# Minibinder mutants against the DUF3572 family protein from *Martelella*

Target sequence (DUF3572 family protein): MQHFQKETEKTAPDEDLAIAILVWLSNEPDMLNRFCALSGVEAGQLRALTEDPGFERAMIGFIAGHEPTLMAFCNDNGIAPETISRAWQKLEYGEGSGR
Starting binder sequence (94 residues): MITFKELQKIAENLDKRIEKIEKKRNSKKLTKKELKKIKKEEKKVIKDIKTFYKKLKTLAKERARKKALTQEFIDFIVSFGKKFGNILKRWSSR

Every structure and every effect on this page was computed, and none has been checked by experiment.

## K57E + R65I

The K57E + R65I mutant was predicted to be a much weaker binder, so the starting design remained the working design. In that design, Lys57 in helix 2 packed on the target's Ala20 and hydrogen-bonded to its Asn77, while Arg65, further along the helix, formed a salt bridge with the target's Asp16. The mutant gave no reliable pose, so its new contacts are unknown. The two substitutions removed two positive charges and added a negative one near an acidic residue, which probably hurt, though their shares cannot be separated.

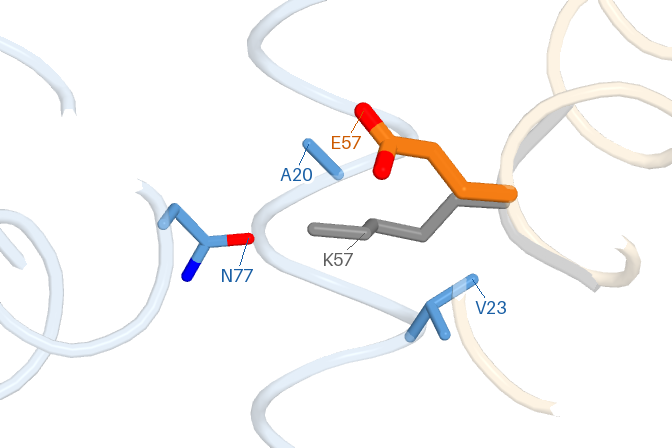
K57E, laid onto the earlier design's pose, with the old side chain in gray, the new one in orange and target residues Ala20, Val23 and Asn77 in blue. In every panel, a dashed line is a polar contact in that particular model; a bond that most other predictions lack is treated as absent in the text.

## L69A + F84R

L69A + F84R was predicted to be strongly unfavorable for binding, and the working design did not change. Leu69, in the loop between helices 2 and 3, packed on the target's Thr50, and its backbone hydrogen-bonded to the target's Arg47. Phe84 in helix 3 made only slight contact with the target's Asn27. No dependable pose came back for the mutant. Alanine offers less side chain to pack on Thr50, a possible part of the loss, but F84R may have contributed as much or more.

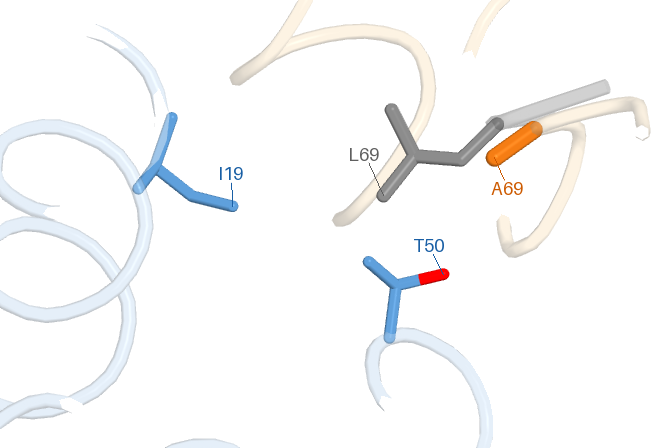
L69A in the loop, beside target residues Ile19 and Thr50.

## Q71E + N86E

The binder was altered by Q71E + N86E, and its predicted grip on the target was greatly loosened. The working design was kept. Gln71, at the start of helix 3, had packed on the target's Arg47, and Asn86, near the other end, had only grazed the target's Pro29. The mutant's pose was too uncertain to read. A glutamate near Arg47 might have been expected to help on charge alone, so the known contacts do not explain this result.

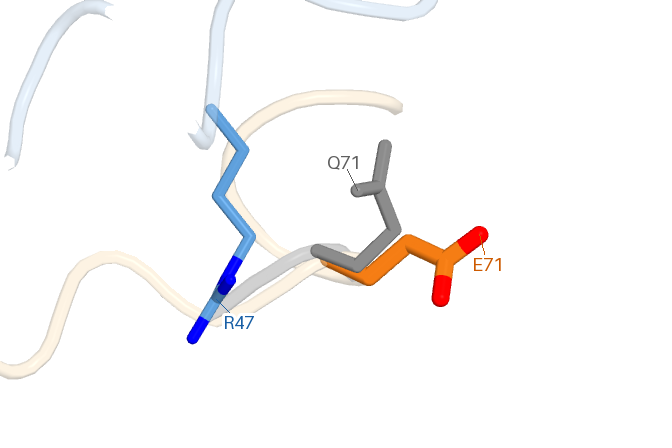
Q71E, laid onto the earlier design's pose, beside target residue Arg47.

## K61H + I74W

With K61H + I74W, the predicted affinity of the binder for the target fell, and the mutant was not carried forward. Lys61 in helix 2 had packed on the target's Asp16 and Ile19; His61 kept both contacts and added a hydrogen bond to Asp16. Ile74 in helix 3 had packed on Arg47, whereas Trp74 reached the target's Leu22, Leu46 and Arg47 and hydrogen-bonded to the backbone of Ala43. The binder shifted, however, and Tyr53 lost its packing on the target's Val23 and Trp24 and its hydrogen bond to the Trp24 backbone. The bulk of tryptophan may have forced that shift, so that local gains were paid for elsewhere.

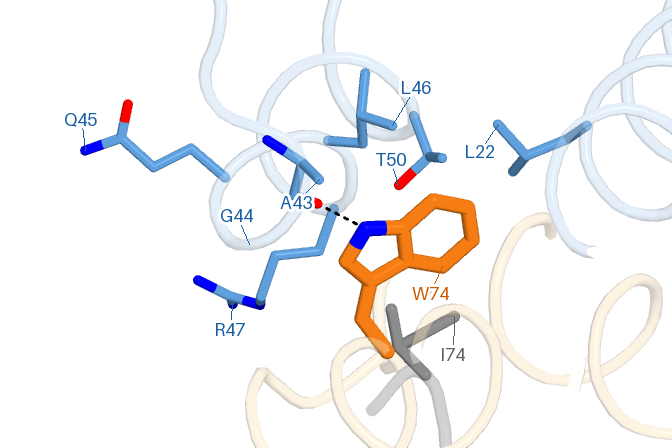
I74W beside target residues Leu22, Ala43, Gly44, Gln45, Leu46, Arg47 and Thr50.

## Q71F

Against the target, Q71F made for a much worse binder by prediction, and the working design stood. This substitution was made alone, so the loss belongs to position 71. Gln71 had packed on the target's Arg47, and phenylalanine replaced its polar side chain with a larger, aromatic, nonpolar one. No trustworthy pose was obtained, and the earlier contact alone does not show why the change cost so much.

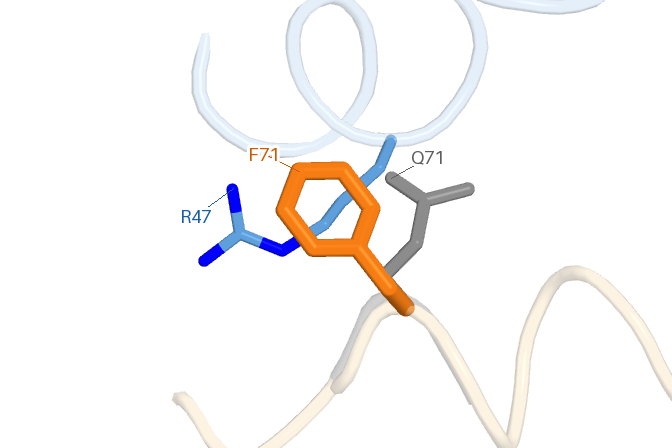
Q71F, laid onto the earlier design's pose, beside target residue Arg47.

## K61R + N86D

The K61R + N86D mutant was computed to be a much weaker binder, and it was dropped. Lys61 had packed on the target's Asp16 and Ile19, and Asn86 had hardly met Pro29. Arginine kept the positive charge at position 61, while aspartate brought a negative one to position 86. Without a confident pose, the loss cannot be assigned to either substitution, and the old contacts give no clear reason for it.

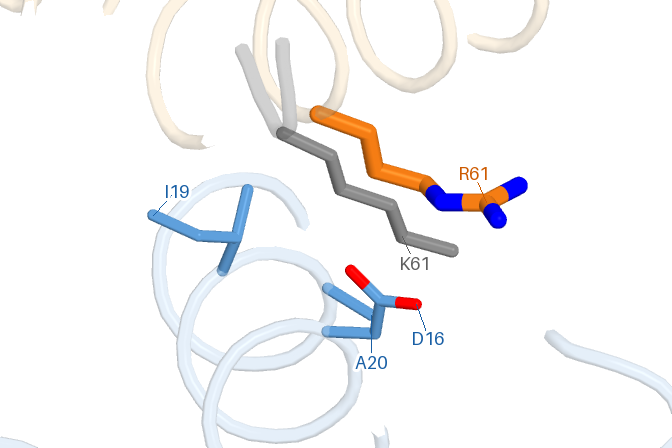
K61R beside target residues Asp16, Ile19 and Ala20.

## L69Y

L69Y was predicted to be strongly unfavorable for binding, and the working design was retained. Leu69 had packed on the target's Thr50 while its backbone hydrogen-bonded to Arg47. Tyrosine is larger, aromatic and carries a hydroxyl group. The mutant had no confident pose, but as a lone substitution it ties the loss to this position. Tyrosine's extra bulk was perhaps hard to fit in the loop.

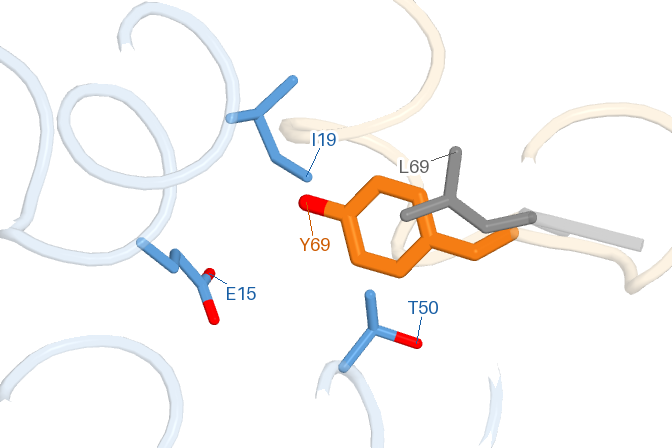
L69Y beside target residues Glu15, Ile19 and Thr50.

## K61I

The binder was altered by K61I, and its grip on the target was predicted to be tightened. This mutant became the working design. Lys61 had packed on the target's Asp16 and Ile19, and Ile61 packed on the same two residues. Elsewhere, Tyr53 lost its hydrogen bond to the backbone of the target's Trp24, yet the design still came out ahead. A likely reason is that a nonpolar side chain suits Ile19 better than a charged one, particularly as Lys61 had shown no salt bridge with Asp16.

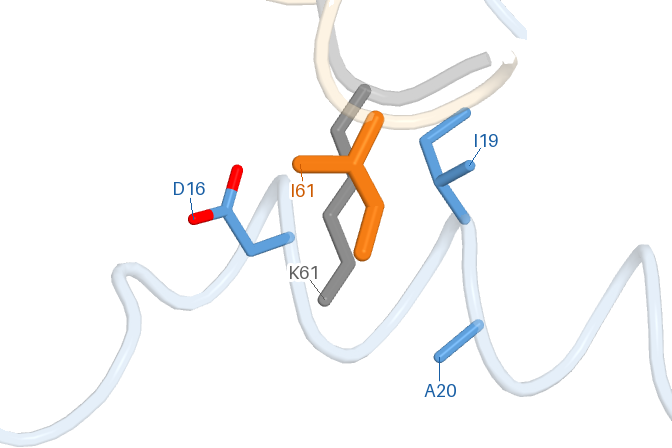
K61I beside target residues Asp16, Ile19 and Ala20.

## I74M + V78L

With I74M + V78L, the binder's affinity for the target was predicted to rise, and the mutant became the working design. Both positions lie in helix 3. Ile74 had packed on the target's Leu46 and Arg47; Met74 kept those contacts and added Leu22. Val78 had only brushed Ser26 and Leu46, while Leu78 packed firmly on Leu46. Longer nonpolar side chains probably covered more of this greasy patch, though the pair was not split to show which one mattered more.

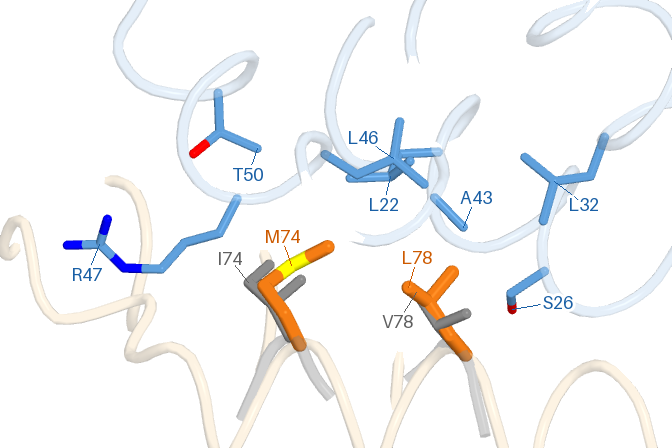
I74M and V78L beside target residues Leu22, Ser26, Leu32, Ala43, Leu46, Arg47 and Thr50.

## I61K + K82R

Against the target, I61K + K82R made for a worse binder in the prediction, so the working design kept Ile61 and Lys82. I61K restored the original lysine, which again packed on Asp16 and Ile19. Arg82 in helix 3 kept what Lys82 had: a backbone-to-backbone hydrogen bond with the target's Ser26 and packing on Pro29. The listed contacts were therefore unchanged. The loss agrees with the gain from K61I alone, although K82R may have played some part.

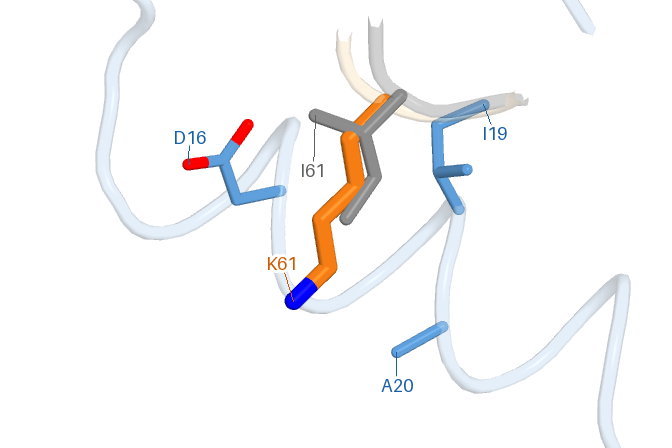
I61K beside target residues Asp16, Ile19 and Ala20.

## R65W

The R65W mutant was predicted to be a weaker binder, and it was not kept. Arg65 had formed a salt bridge with the target's Asp16. Trp65 packed on the target's Ala12 and still hydrogen-bonded to Asp16, but it carries no charge. The lost charge pairing is the likely reason, and here no second substitution clouds the reading.

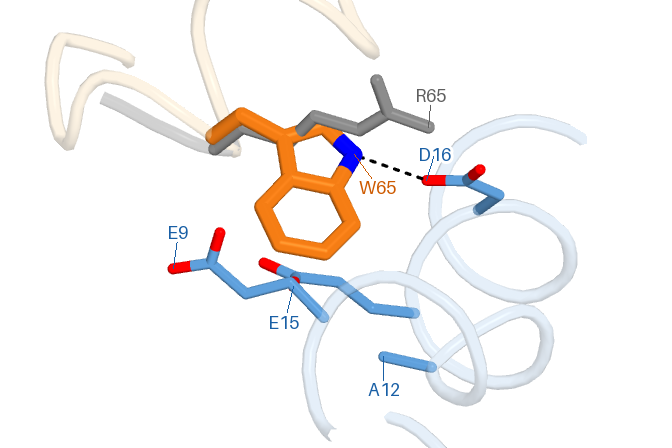
R65W beside target residues Glu9, Ala12, Glu15 and Asp16.

## N86S

N86S was predicted to be neutral for binding, and the working design was left as it was. Asn86 had made only marginal contact with the target's Pro29, and Ser86 made no steady contact with the target at all. With so little contact to lose, a small polar replacement would be expected to matter little.

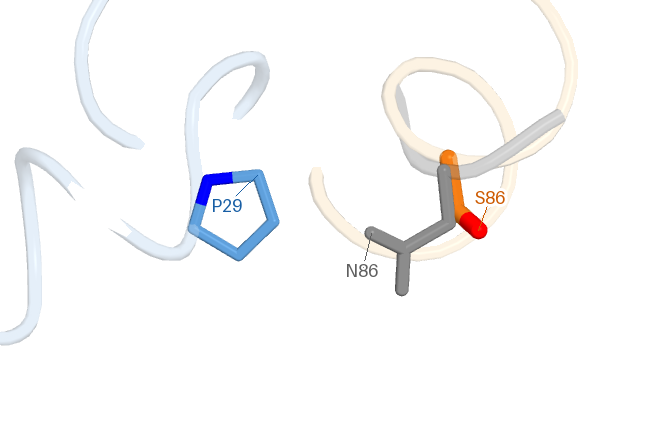
N86S beside target residue Pro29.

## I61F + A64I

The binder was altered by I61F + A64I, and its modelled grip on the target was much loosened. The working design was unchanged. Phe61 kept the packing on Asp16 and Ile19 and added Ala20, while Ile64 kept Ala64's contact with Ile19 and added Thr50. Around them, Leu56 lost its packing on Val23, Lys57 moved from Ala20 to Val23, and Met74 lost Leu22. The added bulk may have disturbed these neighbors, but the two substitutions cannot be told apart.

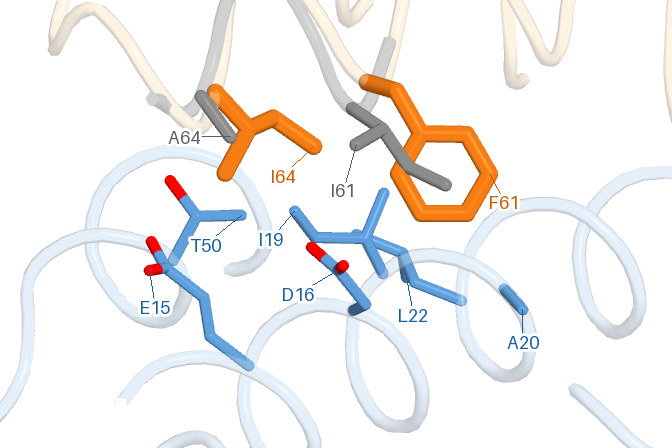
I61F and A64I beside target residues Glu15, Asp16, Ile19, Ala20, Leu22 and Thr50.

## Y53M + A64K

With Y53M + A64K, the predicted affinity for the target rose, and this mutant became the working design. Tyr53 in helix 2 had packed on and hydrogen-bonded to the target's Asn27; Met53 kept only the packing. Ala64 had packed on Ile19, whereas Lys64 also reached Glu15 and Thr50, with a salt bridge to Glu15 and a hydrogen bond to the Thr50 backbone. In helix 3, Ile77 gained packing on Val23, Met74 lost Leu46, and the backbone hydrogen bond to Asn27 passed from Gly85 to Gly81. The new charge pairing with Glu15 probably helped, but Y53M came with it.

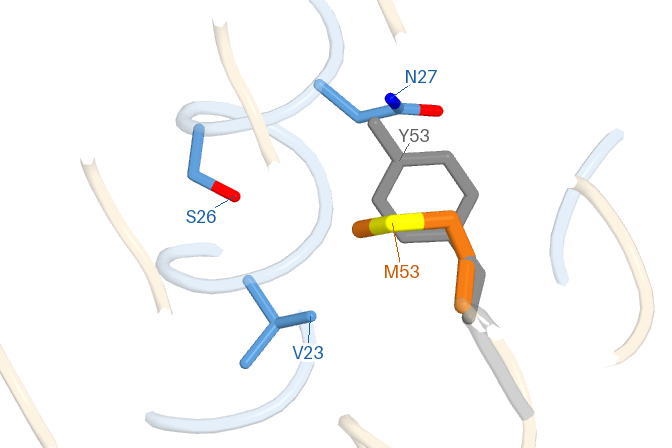
Y53M beside target residues Val23, Ser26 and Asn27.

## M53Y + N86I

Against the target, M53Y + N86I made for a worse binder by prediction, and the working design kept Met53 and Asn86. Tyr53 regained its hydrogen bond to Asn27, while Ile86 touched Pro29 as lightly as Asn86 had. Met74 recovered Leu46, but Ile77 lost Val23, and the backbone hydrogen bond to Asn27 returned from Gly81 to Gly85. The lost nonpolar contact at Val23 may have outweighed the regained hydrogen bond, though N86I could also have contributed.

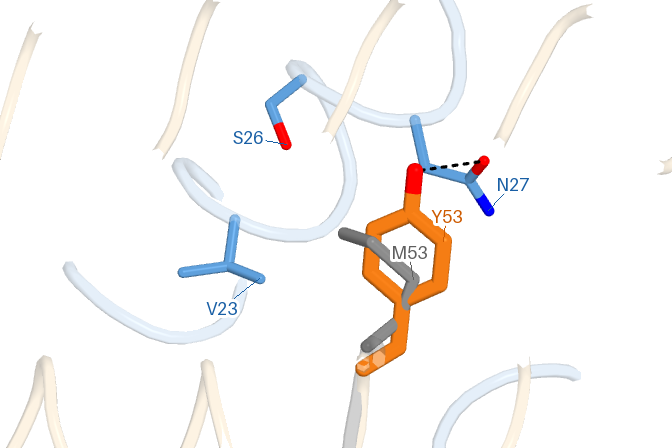
M53Y beside target residues Val23, Ser26 and Asn27.

## R65M + F84R

The R65M + F84R mutant was predicted to be a much weaker binder, and it was rejected. Met65 lost the salt bridge with Asp16 and only skimmed the target's Glu9, Lys10 and Thr11. Arg84 touched Asn27 as faintly as Phe84 had. Met53 gained Val23 and Met74 gained Leu46, but Gly81 lost its backbone hydrogen bond to Asn27. The missing charge pairing at Asp16 is a probable cause, with F84R's share unknown.

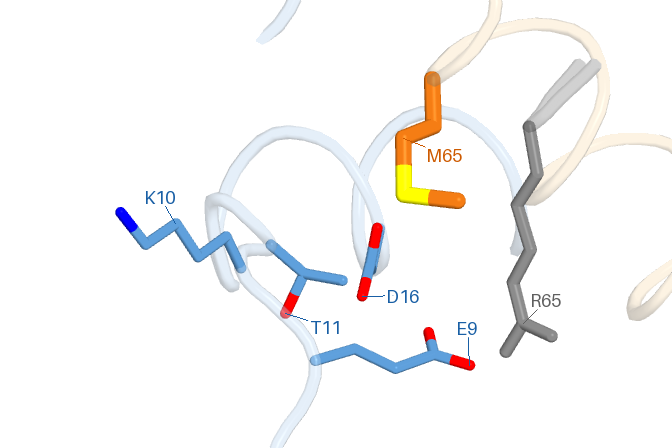
R65M beside target residues Glu9, Lys10, Thr11 and Asp16.

## Best design

The best design overall was the Y53M + A64K mutant, which also carried K61I, I74M and V78L. It was predicted to bind far better than the starting design.

Final binder sequence: MITFKELQKIAENLDKRIEKIEKKRNSKKLTKKELKKIKKEEKKVIKDIKTFMKKLKTLAIERKRKKALTQEFMDFILSFGKKFGNILKRWSSR

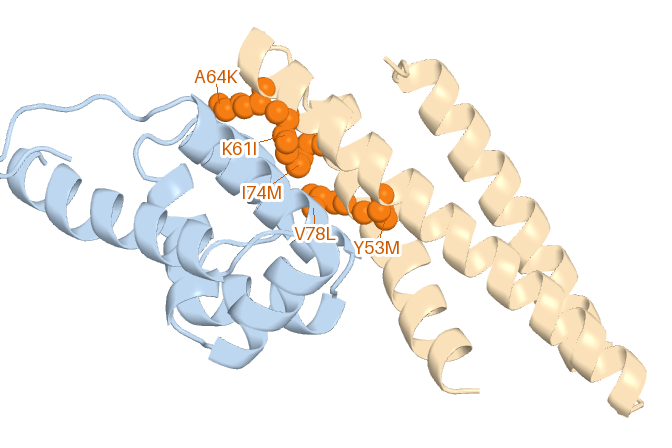
The whole final complex, with the target in pale blue, the binder in pale orange and the side chains that differ from the start shown as orange spheres.

## What this target wants from a binder

The predictions favored a helix 2 that matches charge to the target's acidic residues and nonpolar surface to Ile19. Position 65 wanted arginine opposite Asp16: tryptophan alone was worse, and isoleucine and methionine lost in pairs. Position 61 favored isoleucine over lysine, while histidine, arginine and phenylalanine failed only in company. Lysine at 64, facing Glu15, and methionine at 53 arrived together, so their credit is shared.

In the loop, leucine at 69 is best kept. In helix 3, glutamine at 71 is also worth keeping, while methionine at 74 and leucine at 78 suited the nonpolar patch around Leu22 and Leu46 as a pair. Position 86 tolerated serine. Phe84 is safer left alone, since arginine there appeared in two heavy losses, though never by itself.

The predictions advise against giving up the charge at 65, and against judging a substitution by its new contacts alone: large side chains at 74 and 61 gained contacts in mutants that still lost ground overall.